# Fitting an antibody to the ribonuclease P protein

The binder covers a patch of β-strands, flanking helices and connecting loops on the ribonuclease P protein component of *Legionella pneumophila*. This surface mixes hydrophobic side chains with acidic and basic ones. The binder is an antibody Fv, and residues are numbered sequentially along each chain.

Target sequence: MFAFKKAQRLLKKNDFDFVFESAKKITTEDFIFLFRENKLGYARLGLALSKKMIAKAHDRNRIKRLLRESFRHTNLPAVDIIILARPGLAKKTNLGINTKLNKTWEKLTSCYGK

Starting design: VH: QVQLQESGPGLVKPSETLSLTCTVSGGAKMIASQRWTWIRQSPGKGLEWIGHITASGLTEYNPSLKSRLTISIDTSKTQFSLKLSSVTAADTAIYYCVRIDIVKTDDIWGQGTMVTVSS VL: DIQMTQSPSSLSASVGDRVTITCQASQDIMESLNWYQQKPGKAPKLLIYDASFLATGVPSRFSGSGSGTDFTFTISSLQPEDIATYFCQHTFTYPLAFGGGTKVEIK

Modelled complex:
Amino acid sequence: MFAFKKAQRLLKKNDFDFVFESAKKITTEDFIFLFRENKLGYARLGLALSKKMIAKAHDRNRIKRLLRESFRHTNLPAVDIIILARPGLAKKTNLGINTKLNKTWEKLTSCYGK
Amino acid sequence: QVQLQESGPGLVKPSETLSLTCTVSGGAKMIASQRWTWIRQSPGKGLEWIGHITASGLTEYNPSLKSRLTISIDTSKTQFSLKLSSVTAADTAIYYCVRIDIVKTDDIWGQGTMVTVSS
Amino acid sequence: DIQMTQSPSSLSASVGDRVTITCQASQDIMESLNWYQQKPGKAPKLLIYDASFLATGVPSRFSGSGSGTDFTFTISSLQPEDIATYFCQHTFTYPLAFGGGTKVEIK
């Protein structure tokens, strides 16, 4: 539906701190989602996929692509979202990750009036 | 080492205001991911989350207490406080101040202070 | 608001026994659940975060599992120093809430 535009990216420390200051948190087997309502009318995404949790660069790049692709194809409320990796993620399949992401997007959206 | 210590009167009369201060020591830095939290524990209700404040002053309150509750923070003194108005015997509990970090997933608890509401 | 139902309220077991405590959330909280240990006269201590991860310095005999609404806390081999009350807590939405606690004693 939509491209993942530069304006939809959380990149700077101030953007991350904005979310951290008042975030709701959803924890799944694969990820931690921190999210906070914004006033922009659209969702934004930031990724914090550390080398500690995902050691190999090609695995980090694979997971980043999955998250960005899932985000841009989902109709989300106007929230800023930061995603953190949990241990063991690199060993999981794209299908398995995507299935749980879709469930998580639905749960996150339900926090804002469904 | 970061340490939290509760202080305030241990006895409060019904209908008055319970007031507690948590002093943070050990060179603590207050950052956005931290929740400066009050939790209480009573024989009747067990552990109850009261609410929290962030370093920027944003609060979340338990709806059951919200109408009587104020949490404040003074970052220059590295302190945060609890005021609970119109107290009854049901507010008798051990009150804990707690630093919760939602990113690093660690907790630092004070020792707790007993507050009794009695005539 | 999300209620946490914890069972049993108390249990008594022998040293070396496997101990299991359960916690049920009133709605799907995914894996947003912590377990705390409280020894008499002390503040609670975080043992398990995000359903299954051990906090720093916590012995490996402690474990957690579950997702959604049903969660389990296990002590694989009970030790004398594990006499305490154990609490679950969800971190899914405000207000945060604790389970009622499970008092664990040695026979």
């Amino acid at each position: 539906m939509f491209a993942f535009k530069k304006a939809q990216r959380l990149l700077k420390k101030n953007d991350f701190d904005f979310v951290f200051e008042s975030a709701k948190k959803i924890t799944t087997e694969d990820f931690i989602f921190l999210f906070r309502e914004n006033k922009l009318g659209y969702a934004r995404l930031g990724l914090a996929l550390s080398k500690k949790m995902i050691a190999k660069a090609h695995d980090r790049n694979r997971i980043k692509r999955l998250l960005r692709e899932s985000f841009r194809h989902t109709n989300l409320p106007a929230v800023d979202i930061i995603i953190l990796a949990r241990p063991g993620l690199a060993k999981k399949t794209n299908l398995g990750i995507n299935t749980k992401l879709n469930k998580t997007w639905e749960k996150l959206t339900s926090c804002y009036g469904k | 080492q970061v340490q939290l210590q509760e202080s305030g009167p241990g006895l409060v009369k019904p209908s008055e205001t319970l007031s507690l201060t948590c002093t943070v020591s050990g060179g603590a830095k207050m950052i956005a991911s931290q929740r400066w939290t009050w939790i209480r524990q009573s024989p009747g209700k067990g552990l109850e989350w009261i609410g929290h404040i962030t370093a920027s002053g944003l609060t979340e309150y338990n709806p059951s207490l919200k109408s009587r509750l104020t949490i404040s923070i003074d970052t220059s003194k590295t302190q945060f406080s609890l005021k609970l108005s119109s107290v009854t015997a049901a507010d008798t509990a051990i009150y804990y101040c707690v630093r919760i970090d939602i990113v690093k997933t660690d907790d630092i608890w004070g020792q707790g202070t007993m507050v009794t509401v009695s005539s | 608001d999300i209620q946490m139902t914890q069972s049993p309220s108390s249990l008594s077991a022998s040293v070396g026994d496997r101990v299991t405590i359960t916690c049920q959330a009133s709605q799907d909280i995914m894996e947003s659940l912590n377990w705390y240990q409280q020894k008499p006269g002390k503040a609670p201590k975080l043992l398990i975060y995000d359903a299954s991860f051990l906090a720093t310095g916590v012995p490996s005999r402690f474990s957690g599992s579950g997702s959604g609404t049903d969660f389990t806390f296990t002590i694989s081999s009970l030790q004398p120093e594990d006499i305490a009350t154990y609490f679950c807590q969800h971190t899914f939405t405000y207000p945060l809430a604790f389970g009622g606690g499970t008092k664990v004693e040695i026979k």

Initially, the heavy chain meets target Asp17, Phe20, Glu21 and Lys25, while the light chain covers target Ile26 through Glu29 and reaches target Arg86 and Lys107. Each trial modifies the best design so far, called the reference. All structures and binding outcomes here are computer predictions, not measurements.

## 1. Heavy-chain I102D

Relative to the reference, heavy-chain I102D greatly weakens the predicted association. Ile102, in CDR-H3, hydrogen-bonds through its backbone to target Lys25. The mutant cannot be placed reliably, so we can only infer that a short, charged side chain suits this site poorly. The starting design remains the reference.

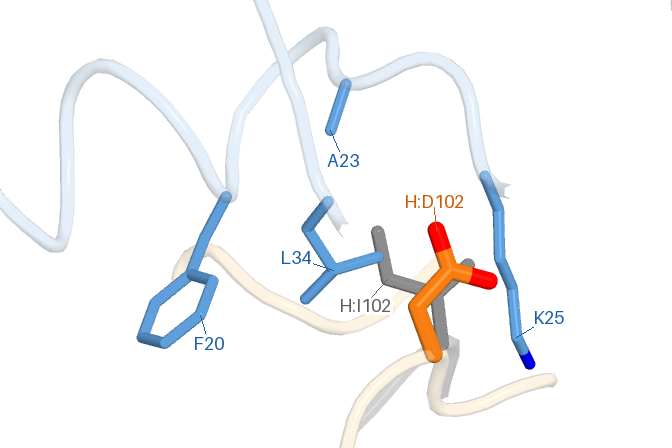
Heavy-chain I102D is shown with the old side chain in gray, the new one in orange, and target Phe20, Ala23, Lys25 and Leu34 in blue. Dashes in these pictures mark polar contacts in a single prediction; some don't hold up in repeat predictions, and the text doesn't count them.

## 2. Heavy-chain A32Y, light-chain D50H/F92Q

Heavy-chain A32Y with light-chain D50H/F92Q is expected to lower affinity sharply. In the reference, heavy-chain Ala32 touches target Asp17, light-chain Asp50 hydrogen-bonds to target Thr27 and Arg86, and light-chain Phe92 rests against target Ile26 and Lys107. No dependable structure emerges to show which change does the damage, and all are dropped.

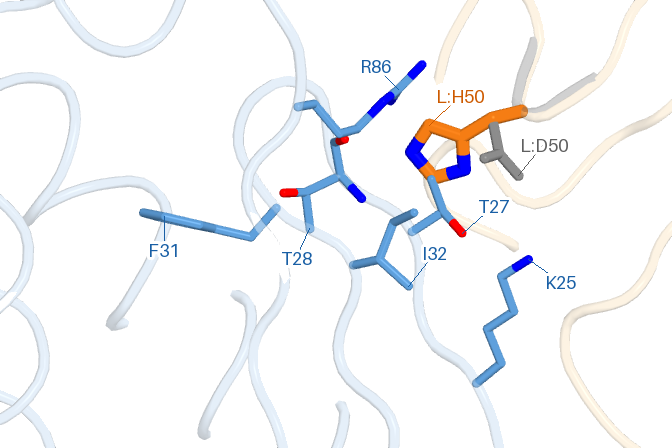
Light-chain D50H is overlaid on the earlier pose, near target Lys25, Thr27 and Arg86.

## 3. Heavy-chain V103F

If we introduce heavy-chain V103F, predicted binding holds roughly steady. Valine contacts target Phe20, and the larger ring also reaches target Leu34 and Leu84. Elsewhere, heavy-chain Ser56 gains a hydrogen bond to target Glu21, while light-chain Met30 loses contact with target Thr28 and Lys103. Such gains and losses may cancel. Valine stays.

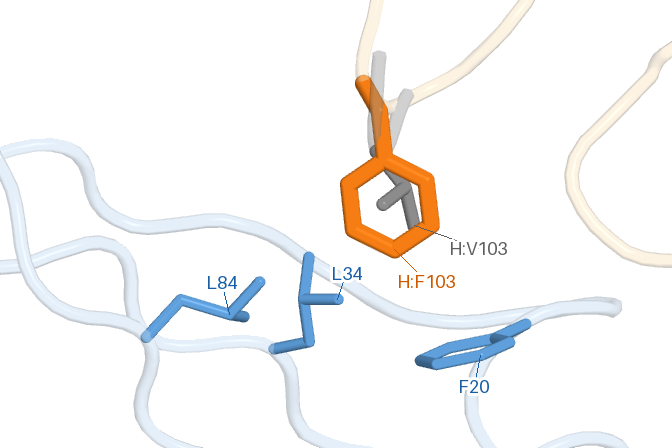
Heavy-chain V103F appears beside target Phe20, Leu34 and Leu84.

## 4. Heavy-chain S56Y

With heavy-chain S56Y, the binder is predicted to hold the target about as firmly. This CDR-H2 serine only grazes target Glu21, whereas tyrosine lies against it and adds a backbone hydrogen bond. The extra contact brings no evident benefit, and the reference is unchanged.

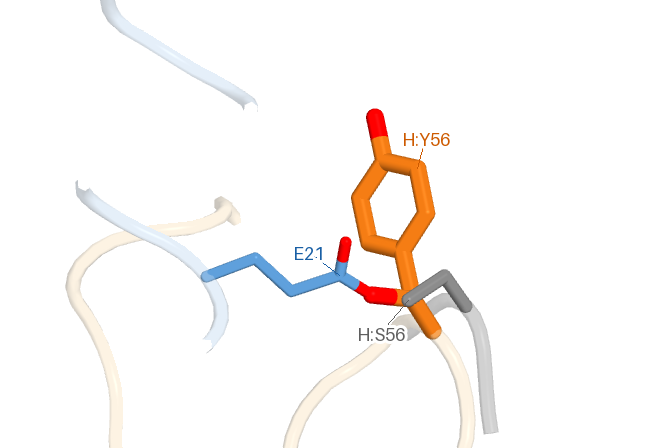
Heavy-chain S56Y is drawn with target Glu21.

## 5. Light-chain S32Y

Compared with the reference, light-chain S32Y strengthens the modelled association. The CDR-L1 serine hydrogen-bonds to the backbone of target Thr27. Tyrosine instead bonds to the backbone of target Lys25 and lies against that residue, plausibly because its ring complements lysine's long hydrocarbon stem.

The interface also shifts. Heavy-chain Arg35 and Ser56 gain hydrogen bonds to target Glu21, while light-chain Asp28 loses one to target Lys107. This design becomes the reference.

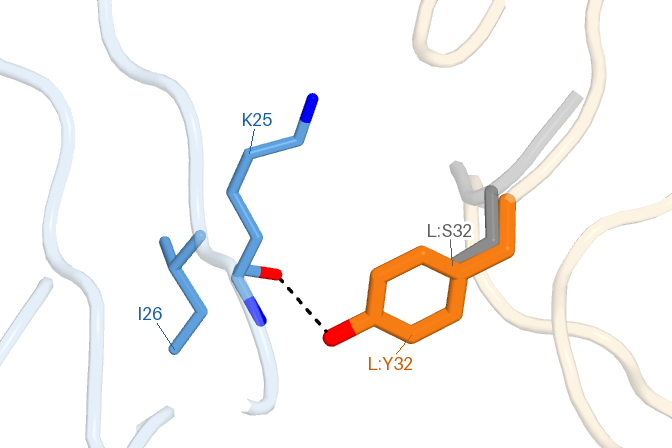
Light-chain S32Y is shown near target Lys25 and Ile26, with the old binder superimposed on the new pose.

## 6. Heavy-chain I102E/T105N, light-chain Y32D

Heavy-chain I102E/T105N with light-chain Y32D is expected to lower affinity. Heavy-chain Glu102 forms a salt bridge with target Lys25, and heavy-chain Asn105 hydrogen-bonds to it. However, the reference isoleucine's contacts, now with target Phe20 and Leu34, disappear, and light-chain Asp32 scarcely reaches the lysine. The polar gains probably fail to repay the lost packing, and the mutations are discarded.

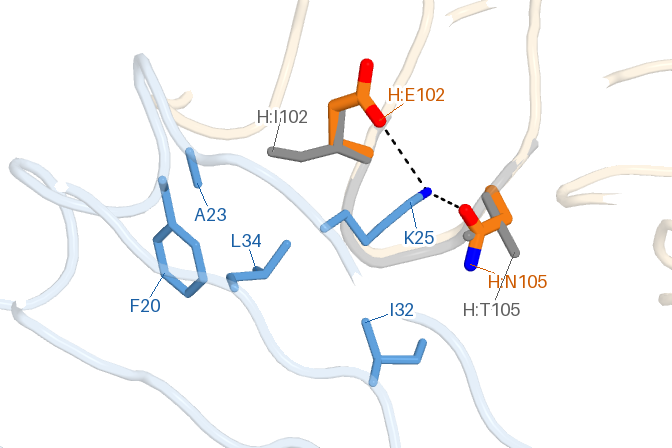
Heavy-chain I102E/T105N appears with target Phe20, Lys25, Ile32 and Leu34.

## 7. Heavy-chain A32I/S33T/S56V

If we introduce heavy-chain A32I/S33T/S56V, we see looser predicted binding. In CDR-H1, Ile32 trades alanine's contact with target Asp17 for one with target Glu21, while Thr33 still touches target Phe20. Heavy-chain Val56 cannot make serine's hydrogen bond to the glutamate, and heavy-chain Arg35 no longer packs against it. Surrounding a carboxylate with hydrocarbon may be costly. We keep the reference.

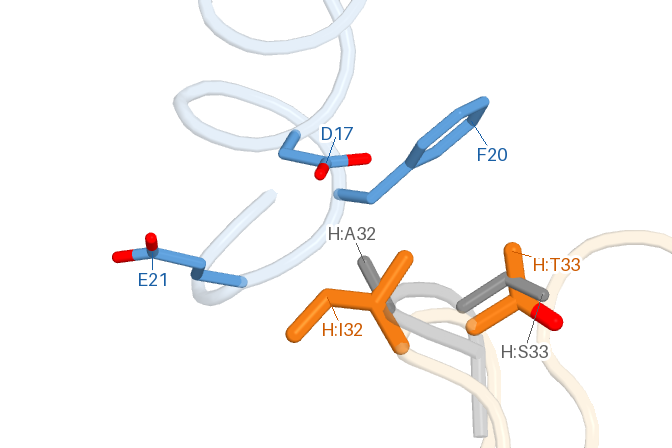
Heavy-chain A32I/S33T is drawn beside target Asp17, Phe20 and Glu21.

## 8. Light-chain D50Y

With light-chain D50Y, the binder is predicted to hold the target less firmly. Asp50, in CDR-L2, makes a salt bridge with target Lys25 and a hydrogen bond to target Thr27. Tyrosine gives up both and leans on target Ile26 and Thr27. A new hydrogen bond from heavy-chain Thr105 to the lysine apparently cannot compensate, so aspartate stays.

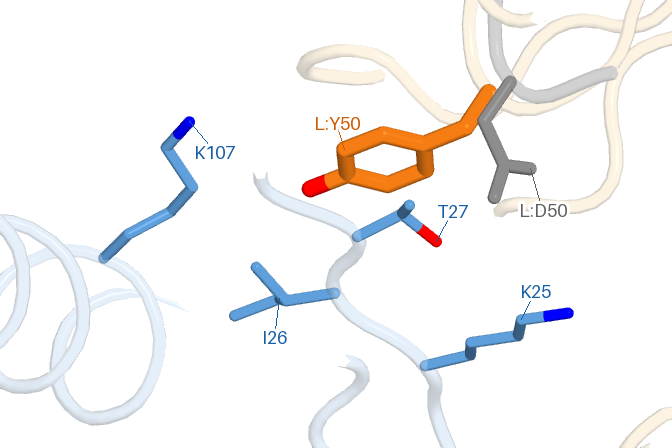
Light-chain D50Y is shown among target Lys25, Ile26, Thr27 and Lys107.

## 9. Heavy-chain I102E, light-chain Y49L/F53I

Relative to the reference, heavy-chain I102E with light-chain Y49L/F53I severely weakens the computed association. The glutamate again exchanges hydrophobic packing for a salt bridge with target Lys25, and light-chain Asp50 loses its own bridge, suggesting competition.

Light-chain Leu49 touches target Thr27 but lacks tyrosine's hydrogen bond to target Arg86. Light-chain Ile53 only brushes target Thr27, Thr28 and Arg86, which phenylalanine covers. Nothing is carried forward.

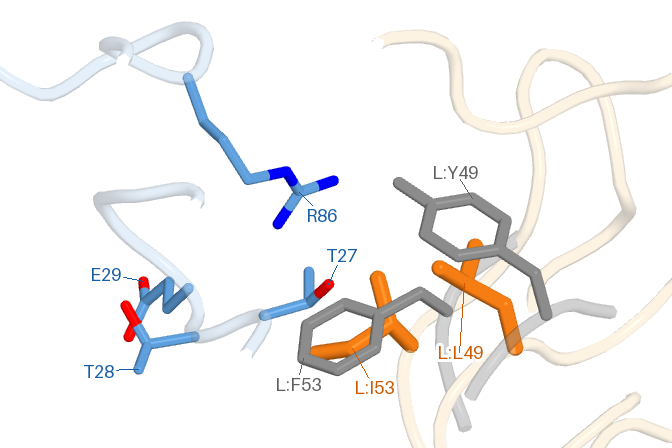
Light-chain Y49L/F53I appears with target Thr27, Thr28, Glu29 and Arg86.

## 10. Heavy-chain A32P/I102V, light-chain M30V

Heavy-chain A32P/I102V with light-chain M30V is expected to reduce affinity. Heavy-chain Pro32 still contacts target Asp17, while heavy-chain Val102 retains target Leu34 and adds a backbone hydrogen bond to target Lys25. Both lose target Phe20, a plausible cause of the decline. Light-chain Val30 touches target Lys107 as methionine does. The reference stands.

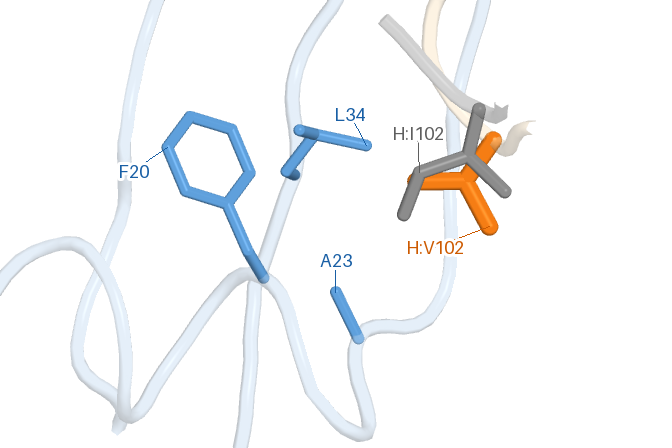
Heavy-chain I102V is drawn near target Phe20, Ala23 and Leu34.

## 11. Heavy-chain A32L, light-chain E31Q/Y49W

If we combine heavy-chain A32L with light-chain E31Q/Y49W, predicted binding becomes much looser. Heavy-chain positions 32 and 33 both lose contact with target Phe20. Light-chain Gln31 replaces a salt bridge to target Lys107 with a hydrogen bond, and light-chain Trp49 rests on target Thr27 and Arg86 without tyrosine's hydrogen bond. These losses may add up, and the set is dropped.

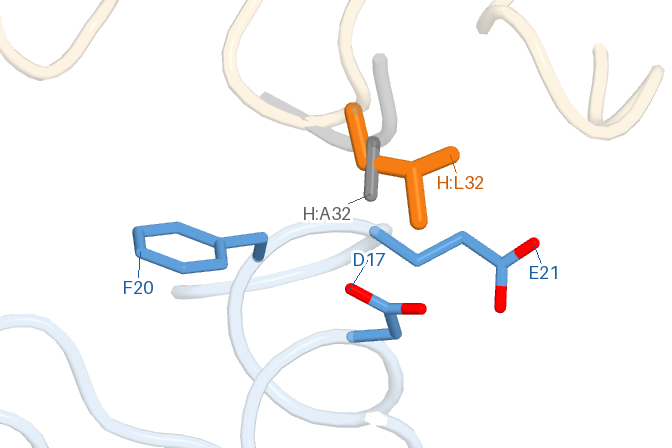
Heavy-chain A32L is shown with target Asp17, Phe20 and Glu21.

## 12. Heavy-chain A32G, light-chain Y49L/D50T

With heavy-chain A32G and light-chain Y49L/D50T, the modelled binder holds the target far less firmly. The mutations remove the methyl group near target Asp17 and Phe20, the hydroxyl near target Arg86, and the charge paired with target Lys25. Without a trustworthy structure for the mutant, their individual roles remain uncertain. None is retained.

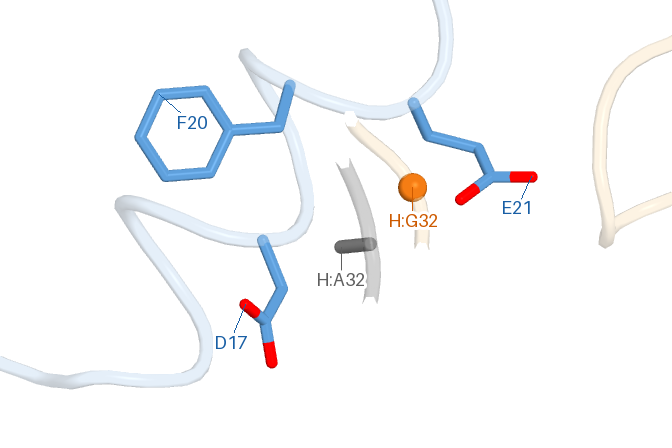
Heavy-chain A32G appears beside target Asp17, Phe20 and Glu21.

## 13. Heavy-chain T54V/S56R, light-chain T93N

Against the reference, heavy-chain T54V/S56R with light-chain T93N strengthens the predicted association. Heavy-chain Val54 settles against target Glu21, which threonine hardly reaches. Heavy-chain Arg56 replaces serine's hydrogen bond to that glutamate with packing and a salt bridge, and also hydrogen-bonds to target Asn14.

Light-chain position 93 has no persistent target contact before or after, so the CDR-H2 pair is the likelier source of the gain. All three mutations enter the reference.

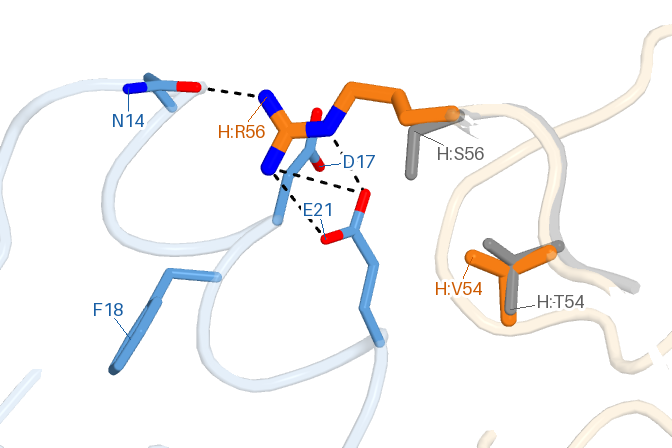
Heavy-chain T54V/S56R is drawn with target Asn14, Asp17, Phe18 and Glu21.

## 14. Heavy-chain R35K, light-chain Y32Q/Y49L

Heavy-chain R35K with light-chain Y32Q/Y49L is expected to leave affinity largely intact. Heavy-chain Lys35 and light-chain Gln32 preserve the hydrogen bonds to the backbones of target Phe20 and Lys25, respectively, though packing on target Glu21 and Lys25 is reduced. Light-chain Tyr49 makes only marginal contact in this reference, so leucine may cost little here. The reference is unchanged.

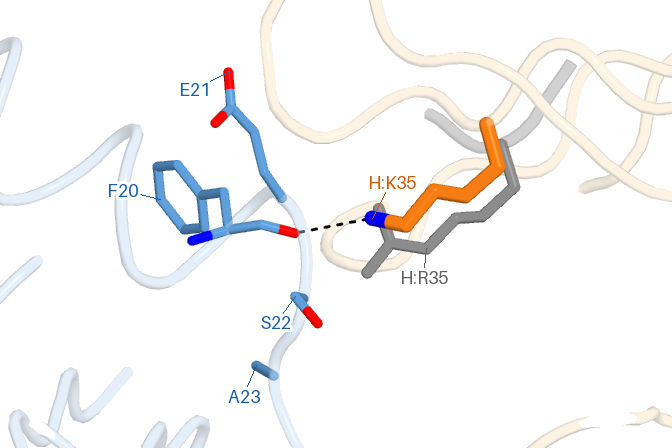
Heavy-chain R35K is shown near target Phe20, Glu21, Ser22 and Ala23.

## 15. Heavy-chain T105S, light-chain Y32R/L96Y

If we introduce heavy-chain T105S with light-chain Y32R/L96Y, we see tighter predicted binding. Heavy-chain Ser105 hydrogen-bonds to target Lys25, which threonine only skims, and the backbone of heavy-chain Ile102 bonds to it too. Light-chain Met30 gains contact with target Ile26, while light-chain position 96 still has no lasting target contact.

Light-chain Arg32 lies against target Lys25 but loses tyrosine's hydrogen bond and brings two positive charges together, so its own contacts do not explain the gain. The mutations are kept as a set.

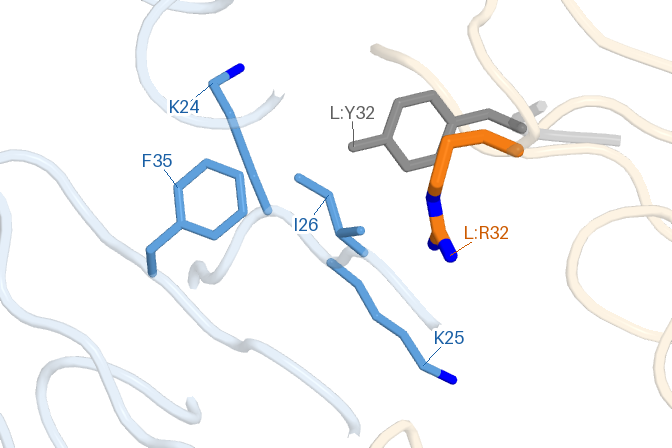
Light-chain Y32R appears with target Lys24, Lys25, Ile26 and Phe35.

## What this target wants from a binder

The best design comes from trial 15 and is predicted to bind far better than the start. It carries heavy-chain T54V/S56R/T105S and light-chain S32R/T93N/L96Y.

Final design: VH: QVQLQESGPGLVKPSETLSLTCTVSGGAKMIASQRWTWIRQSPGKGLEWIGHIVARGLTEYNPSLKSRLTISIDTSKTQFSLKLSSVTAADTAIYYCVRIDIVKSDDIWGQGTMVTVSS VL: DIQMTQSPSSLSASVGDRVTITCQASQDIMERLNWYQQKPGKAPKLLIYDASFLATGVPSRFSGSGSGTDFTFTISSLQPEDIATYFCQHTFNYPYAFGGGTKVEIK

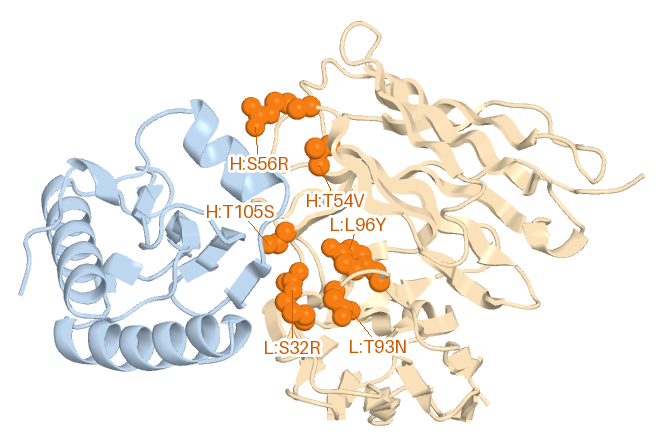
The final complex shows the target in pale blue and the binder in pale orange, with side chains that differ from the start as orange spheres.

The predictions favor hydrophobic cover for target Phe20, Leu34 and Leu84, supplied by heavy-chain Ala32, Ile102 and Val103, with phenylalanine tolerated at the last position. Around target Glu21, they favor heavy-chain Val54 together with the long, positive Arg56. Heavy-chain position 35 supplies a hydrogen-bond donor to the nearby target backbone.

At target Lys25, they favor light-chain Asp50 as the acidic partner, a small hydroxyl side chain at heavy-chain 105, and a long side chain at light-chain 32, where only tyrosine's benefit is isolated. Light-chain Glu31 pairs with target Lys107, and the aromatic light-chain Tyr49 and Phe53 meet target Arg86.

The predictions argue against an acid at heavy-chain 102 and against replacing light-chain Asp50. Every replacement of heavy-chain Ala32 also fares worse, though always alongside other mutations. Above all, they discourage trading away contact with target Phe20, even for a new salt bridge.